# Fitting a nanobody to the strands of a VOC family protein

This site poses a problem of mixed chemistry. Its strands expose methionines and aromatic rings alongside arginines and a glutamate, so a binder has to cover greasy surface without leaving buried charges unpaired. The target is a VOC family protein from Bacteroidota, and the binder is a nanobody.

Target sequence: MNIPNGHQTVMPYLMLNNASAFISFVQQVFNAELTLERKRNEHQLMHAEVQINNSTIMFCDATEEWKAHTANLFVYVANADETYQKAVNAGAETIMPLSNQDYGRTCGITDPTGNVWWITSIH

Starting nanobody: QLQLQESGPGLVKPSETLSLTCTVSGGSVNTLYYLWSWIRQPPGKGLEWIGHINFFRDTAYNPSLKNRVTISVDTSKNQFSLKLSSVTAADTAVYYCAREDLYTGEIDSRGQGTLVTVSS

Co-folded model of the target and the binder:
Amino acid sequence: MNIPNGHQTVMPYLMLNNASAFISFVQQVFNAELTLERKRNEHQLMHAEVQINNSTIMFCDATEEWKAHTANLFVYVANADETYQKAVNAGAETIMPLSNQDYGRTCGITDPTGNVWWITSIH
Amino acid sequence: QLQLQESGPGLVKPSETLSLTCTVSGGSVNTLYYLWSWIRQPPGKGLEWIGHINFFRDTAYNPSLKNRVTISVDTSKNQFSLKLSSVTAADTAVYYCAREDLYTGEIDSRGQGTLVTVSS
Repeated sequence: MNIPNGHQTVMPYLMLNNASAFISFVQQVFNAELTLERKRNEHQLMHAEVQINNSTIMFCDATEEWKAHTANLFVYVANADETYQKAVNAGAETIMPLSNQDYGRTCGITDPTGNVWWITSIH
Repeated sequence: QLQLQESGPGLVKPSETLSLTCTVSGGSVNTLYYLWSWIRQPPGKGLEWIGHINFFRDTAYNPSLKNRVTISVDTSKNQFSLKLSSVTAADTAVYYCAREDLYTGEIDSRGQGTLVTVSS
């Protein structure tokens, strides 16, 4: 099967209440690259994609027919302490403080659009 | 081979609604990978984008058309349609339906076009 370059067999597709805020958050916190942006109007996105390292997330602004739902996303990062601080500075709320676990240095945060990120680094 | 064919009345009276249908053959209108677009060319002028519709029935329209546009899809007939309300002589144009690639934004297939004249 030939899937598009930069896509994976399984990818999140998020319906969001504020796709622009999501872009700003993931760019600031995860150094995401905006790879596609198709606008619905001046303020809303019909379809967009960001890439975090080698992974793509698809999303759009929610509609009445396709309402927003929150996601839980697990993300490996180089340094969970650094990424956690960037998340808090970008307006995230902490749901699990940084701690050392047998699977890595980890925390949980809620981004300003309501998605949960489980941020982990392996040392 | 994908083919697009416009159909509808060639003459519309002022203040009424222009209604066109595009029949798609050689491919499905119900696809994530493409947007289904309407464009027009008024006499002596360049091409003007009217709007498009995606797989989720989400639409984007040219703001200059002031909410007069409705684009819809009928998957059972493999068609998509344009309604342009409250027409005036300024809406006289050759109207084209088109398939737009989601990722490149390019039109990769277009109908032959149909002239719609707005006249009393």

All structures and changes in binding here come from computation, not experiment. Numbering is sequential along each chain and follows no antibody scheme. Each design is built on the reference, the best design so far, and compared with it.

At the start, CDR2 lies against target Y13, M15, R40, M46 and W66, while CDR3 meets target H7, L36, R38, H47 and E49.

## The CDR3 tyrosine and the acidic side chains

The first design changes Y to G at position 103 and G to L at position 105. Y103 rests against target H7, L36 and E49, hydrogen bonding to the glutamate, while G105 only grazes target R38. Predicted affinity decreases, and no reliable pose emerges. Losing the ring is a plausible cause, though the added leucine could also contribute.

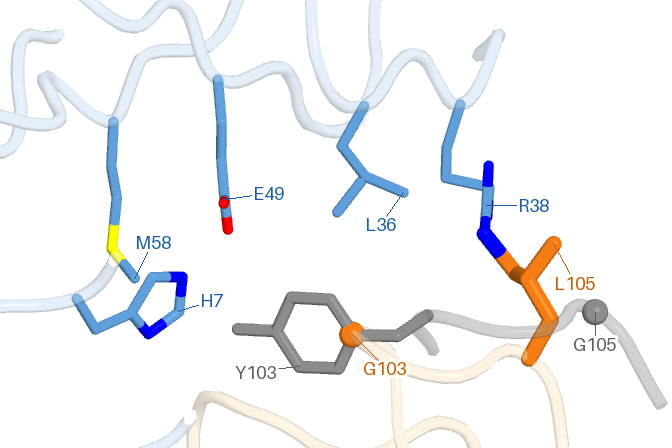
Y to G at position 103 and G to L at position 105, with old side chains gray, new ones orange, and target H7, L36, R38 and E49 blue. In every panel, a dashed line is a polar contact in that particular model; the text goes by what most predictions agree on, which may be fewer bonds.

Next come D to S at position 58 and E to D at position 100. Binder D58 touches target M46 and forms a salt bridge with target R40; E100 pairs with target R38. Computed binding goes down, with the binder's placement uncertain. Removing one acid and shortening the other may disrupt both ion pairs.

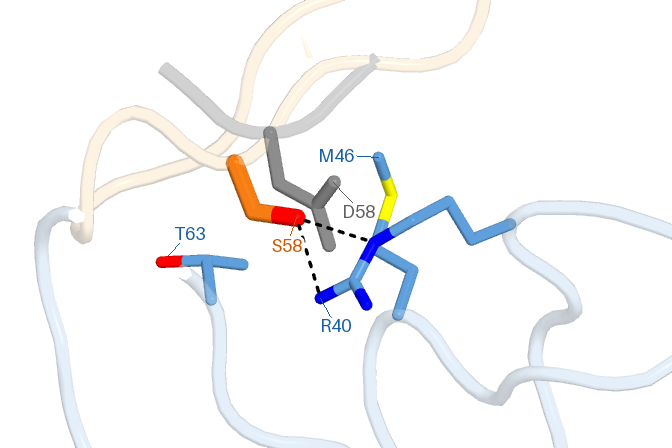
D to S at position 58, near target R40, M46 and T63.

A lone replacement, Y to T at position 103, removes the ring lying against target H7, L36 and E49. It is predicted to diminish binding. There is no trustworthy pose, but threonine is probably too short to cover that surface or carry its hydroxyl to the glutamate.

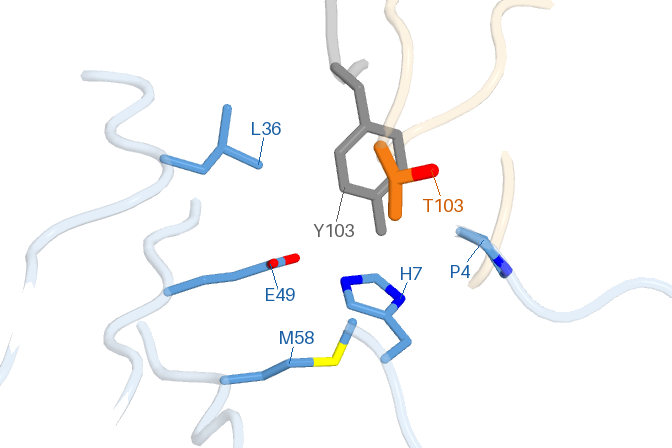
Y to T at position 103, beside target H7, L36 and E49.

D to E at position 101 lengthens an acid that only brushes target R38. This design is expected to be a weaker binder and has no well-defined pose. So marginal a contact does not explain the loss.

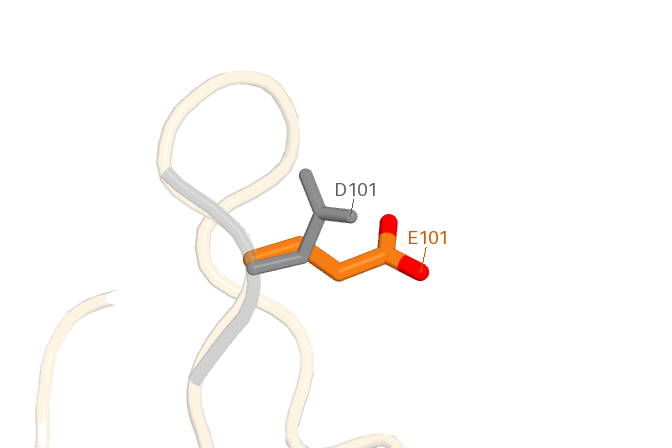
D to E at position 101, with no target residue close enough to draw.

Another design pairs D to G at position 58 with Y to K at position 103, altering the contacts with target R40 and M46 and with target H7, L36 and E49. Predicted affinity decreases, so the starting nanobody remains the reference. The geometry is unresolved, but glycine cannot form the salt bridge, and lysine may substitute poorly for a flat ring.

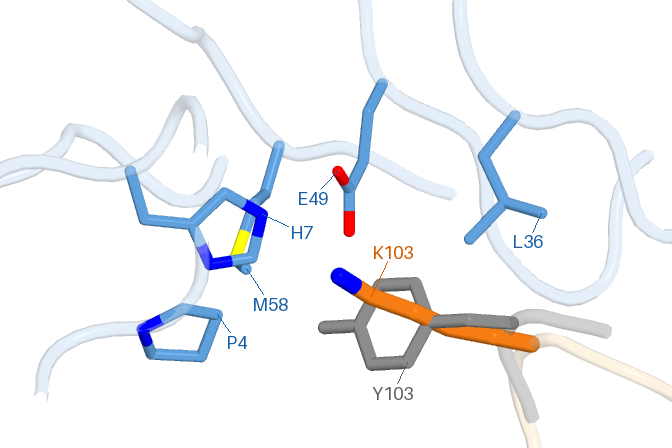
Y to K at position 103, with target H7, L36 and E49.

## The methionine-rich surface

In CDR1, L to F at position 32 enlarges a residue with no persistent target contact. Predicted affinity increases greatly, and this design becomes the reference. F32 settles against target Y13, H47 and M58. The ring apparently reaches a patch that leucine missed, where aromatic neighbors and a polarizable sulfur suit it.

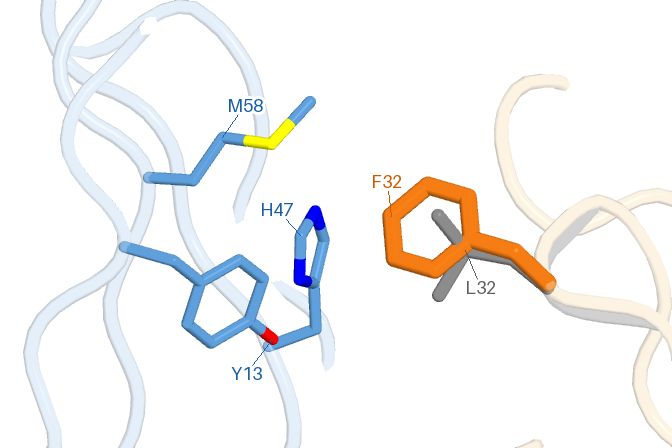
L to F at position 32, among target Y13, H47 and M58.

On that background come N to M at position 54, which touches target M46, and D to E at position 101, at the fringe of target R38. Computed binding goes down. M54 reaches target M46 and H47, and E101 makes a backbone hydrogen bond to target R38. Elsewhere, binder R57 pairs with target E65 and binder A60 meets target M46. These gains leave the decline unexplained.

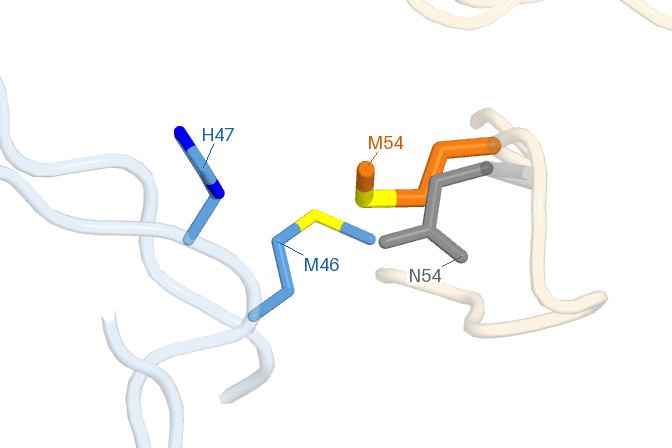
N to M at position 54, beside target M46 and H47.

The next design combines L to F at position 35 with W to M at position 36. L35 skims target R38, and binder W36 has no lasting target contact. The pair is predicted to boost binding, and both replacements enter the reference. F35 lies against target R38 and M46, binder M36 still makes no steady contact, and binder L102 gains target L36. A ring could suit the arginine's flat face and the nearby methionine, but neither replacement can be credited alone.

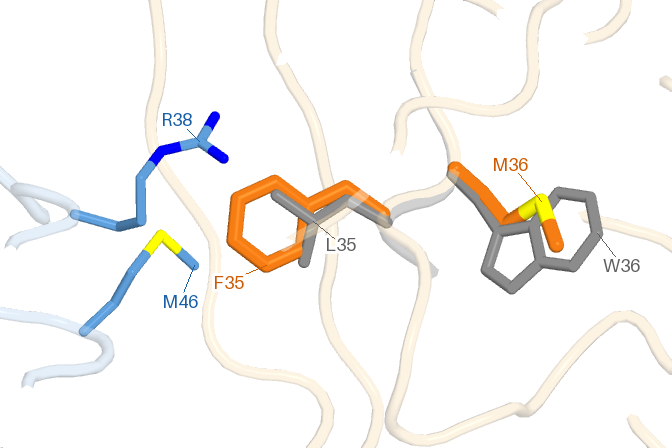
L to F at position 35 and W to M at position 36, with target R38 and M46.

## CDR2 and the neighboring CDR1 rings

D to N at position 58 neutralizes the acid that pairs with target R40 and touches target M46. Predicted affinity decreases sharply, and the complex has no dependable pose. Since asparagine is nearly the same size, the charge is probably what matters.

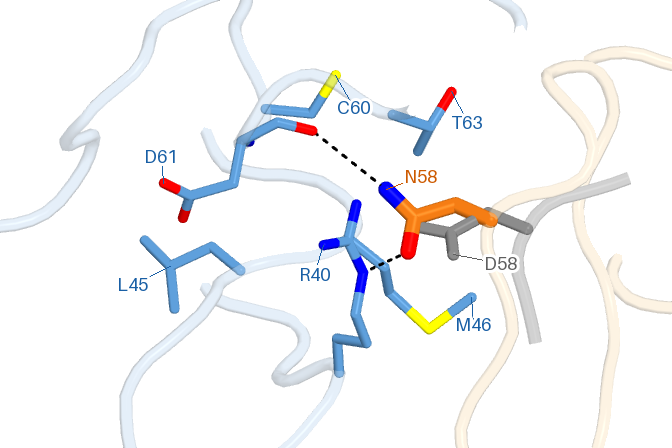
D to N at position 58, near target R40, M46 and T63.

F to K at position 35 comes with T to S at position 59. F35 covers target R38 and M46, whereas T59 hardly reaches target R40 and M46. This is expected to be a much weaker binder, and it cannot be placed reliably. Lysine beside arginine suggests repulsion on top of lost packing, although the serine's share is unknown.

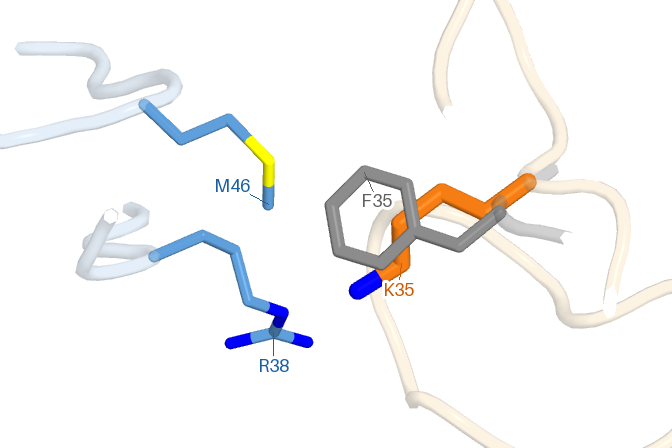
F to K at position 35, by target R38 and M46.

F to L at position 56 changes a residue that contacts target Y13, M15 and W66, with a backbone hydrogen bond to the tryptophan. Computed binding goes up, making this the reference. L56 keeps the bond and the packing with W66 but gives up the other contacts, while binder F55 now meets target Y13. The smaller side chain may let the loop seat more comfortably.

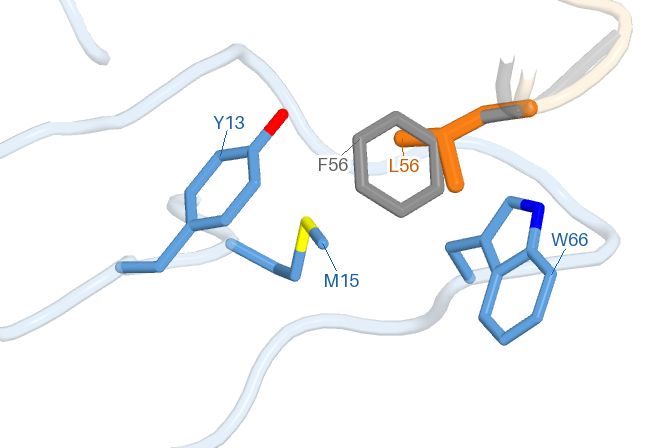
F to L at position 56, with target Y13, M15 and W66.

Next are F to I at position 32, which faces target Y13, H47 and M58, and N to Y at position 54, beside target M46. Together they are predicted to diminish binding. I32 keeps the same partners, Y54 adds packing and a hydrogen bond with target H47, and binder Y33 reaches target P4. However, E100 loses its salt bridge to target R38, and Y103 leaves target H7. The binder may be shifting at CDR3's expense.

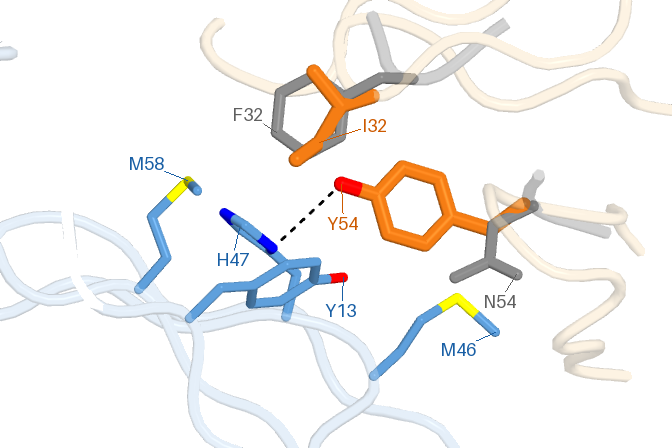
F to I at position 32 and N to Y at position 54, amid target Y13, M46, H47 and M58.

F to Q at position 32 and F to Q at position 35 exchange the rings covering target Y13, H47 and M58 and target R38 and M46. Computed binding goes down steeply, with no credible pose. Flexible, polar amides are presumably costly to bury on this surface.

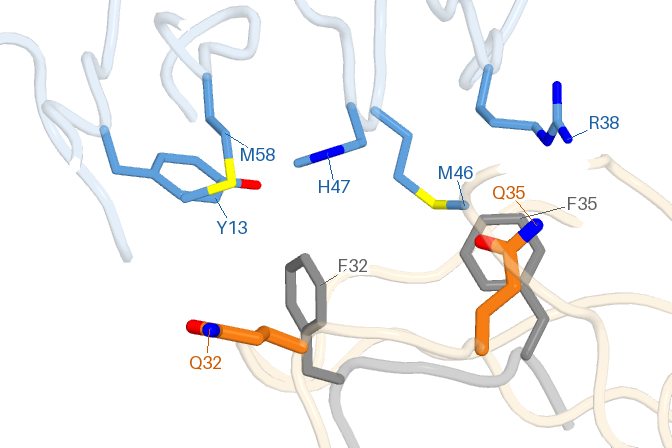
F to Q at positions 32 and 35, with target Y13, R38, M46, H47 and M58.

## Along the arginine-bearing strand

D to E at position 101 returns in a reference where D101 makes a backbone hydrogen bond to target R38. Predicted affinity is essentially unchanged, and the reference keeps aspartate. E101 preserves the bond, as a main-chain interaction would allow. Why the same replacement hurt the starting nanobody remains unclear.

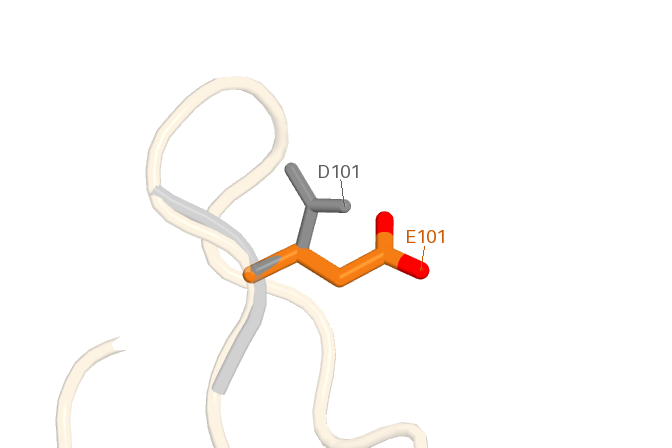
D to E at position 101, with no target residue within drawing range.

L to T at position 102 shortens a residue that nestles against target L36 and H47 and makes a backbone hydrogen bond to target R38. The design is expected to be a weaker binder. T102 retains the bond but loses both packing contacts, suggesting that leucine's nonpolar bulk matters.

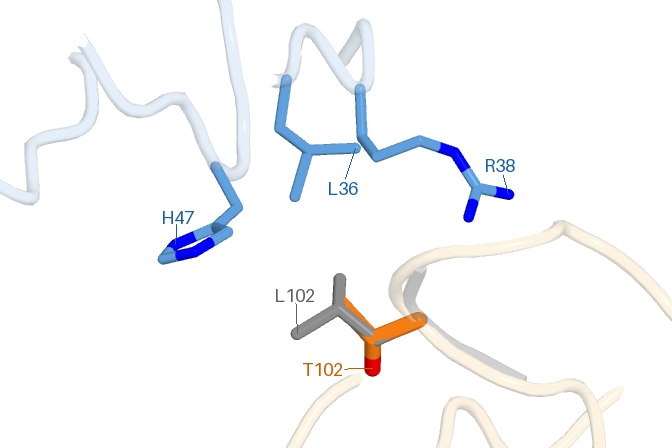
L to T at position 102, near target L36, R38 and H47.

D to K at position 58 reverses the charge next to target R40 and M46, while Y to R at position 61 alters a glancing contact with R40. Predicted affinity decreases greatly. K58 loses the salt bridge, lies against target M46 and T63, and hydrogen bonds to the backbone of target D61. Binder R61 stays peripheral, and binder T59 gains a backbone hydrogen bond to target R40. These contacts seemingly cannot offset the missing ion pair and the added positive charge.

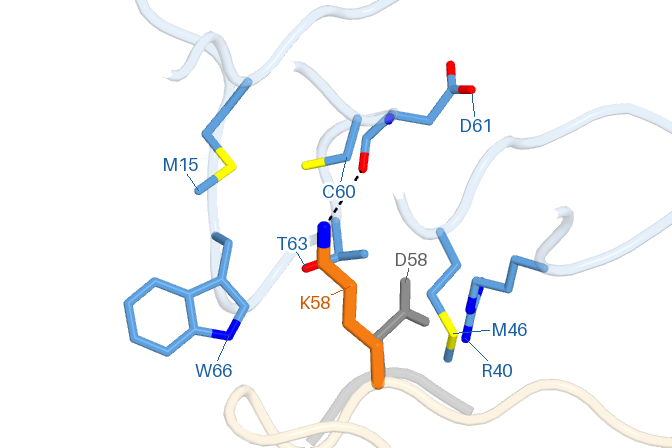
D to K at position 58, among target R40, M46, D61 and T63.

L to S at position 102 puts a small polar group where leucine meets target L36 and H47. Computed binding goes down markedly. Only the backbone hydrogen bond to target R38 survives. Serine offers even less nonpolar surface than threonine, which may explain its larger penalty.

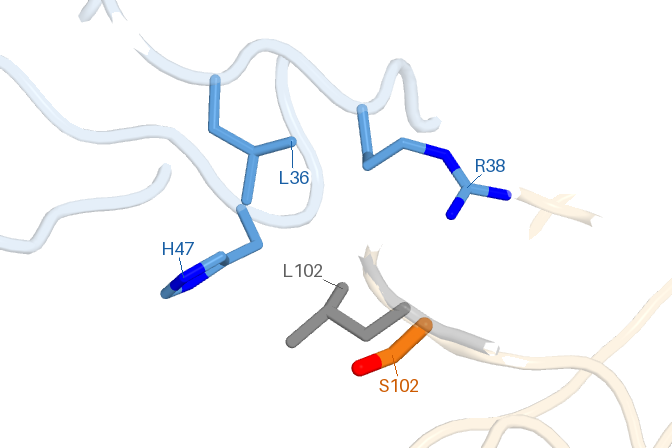
L to S at position 102, beside target L36, R38 and H47.

Y to T at position 103 is tried on the current reference, where tyrosine still contacts target H7 and L36 and hydrogen bonds to target E49. It is predicted to diminish binding severely, leaving no convincing pose. The gains elsewhere apparently do not make this ring dispensable.

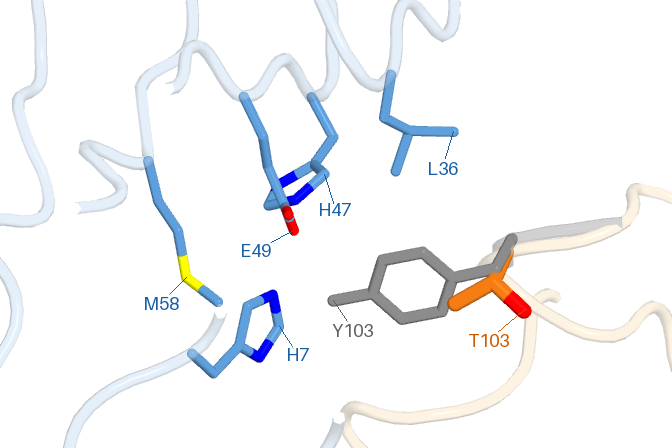
Y to T at position 103, laid onto the reference's pose, with target H7, L36 and E49.

## What this surface wants

The best design carries L to F at position 32, L to F at position 35, W to M at position 36 and F to L at position 56. It is expected to be a much stronger binder than the start, and its interface is modelled with confidence.

Final nanobody: QLQLQESGPGLVKPSETLSLTCTVSGGSVNTFYYFMSWIRQPPGKGLEWIGHINFLRDTAYNPSLKNRVTISVDTSKNQFSLKLSSVTAADTAVYYCAREDLYTGEIDSRGQGTLVTVSS

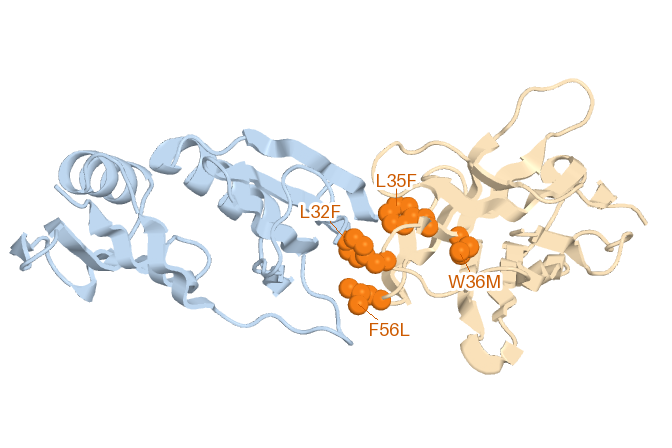
The whole final complex, with the target pale blue, the binder pale orange and side chains that differ from the start as orange spheres.

The predictions favor aromatic cover for the target's strands. The clearest case is binder F32 against target Y13, H47 and M58. F35 over target R38 and M46 also looks useful, though it is only tested alongside other replacements. In CDR3, the preferred residues are a nonpolar leucine at 102 and a tyrosine at 103 that reaches target E49. At position 56, beside target W66, leucine is favored over phenylalanine.

The predictions also favor acids opposite the target's arginines: binder D58 against R40 most clearly, and binder E100 against R38 on less direct evidence. They argue against neutralizing position 58, putting positive charge near those arginines, or trading the large packing residues for polar ones. Bulkier side chains at position 54 add contacts without improving computed binding in either combination tried, so a new contact is best judged by how the whole interface fares.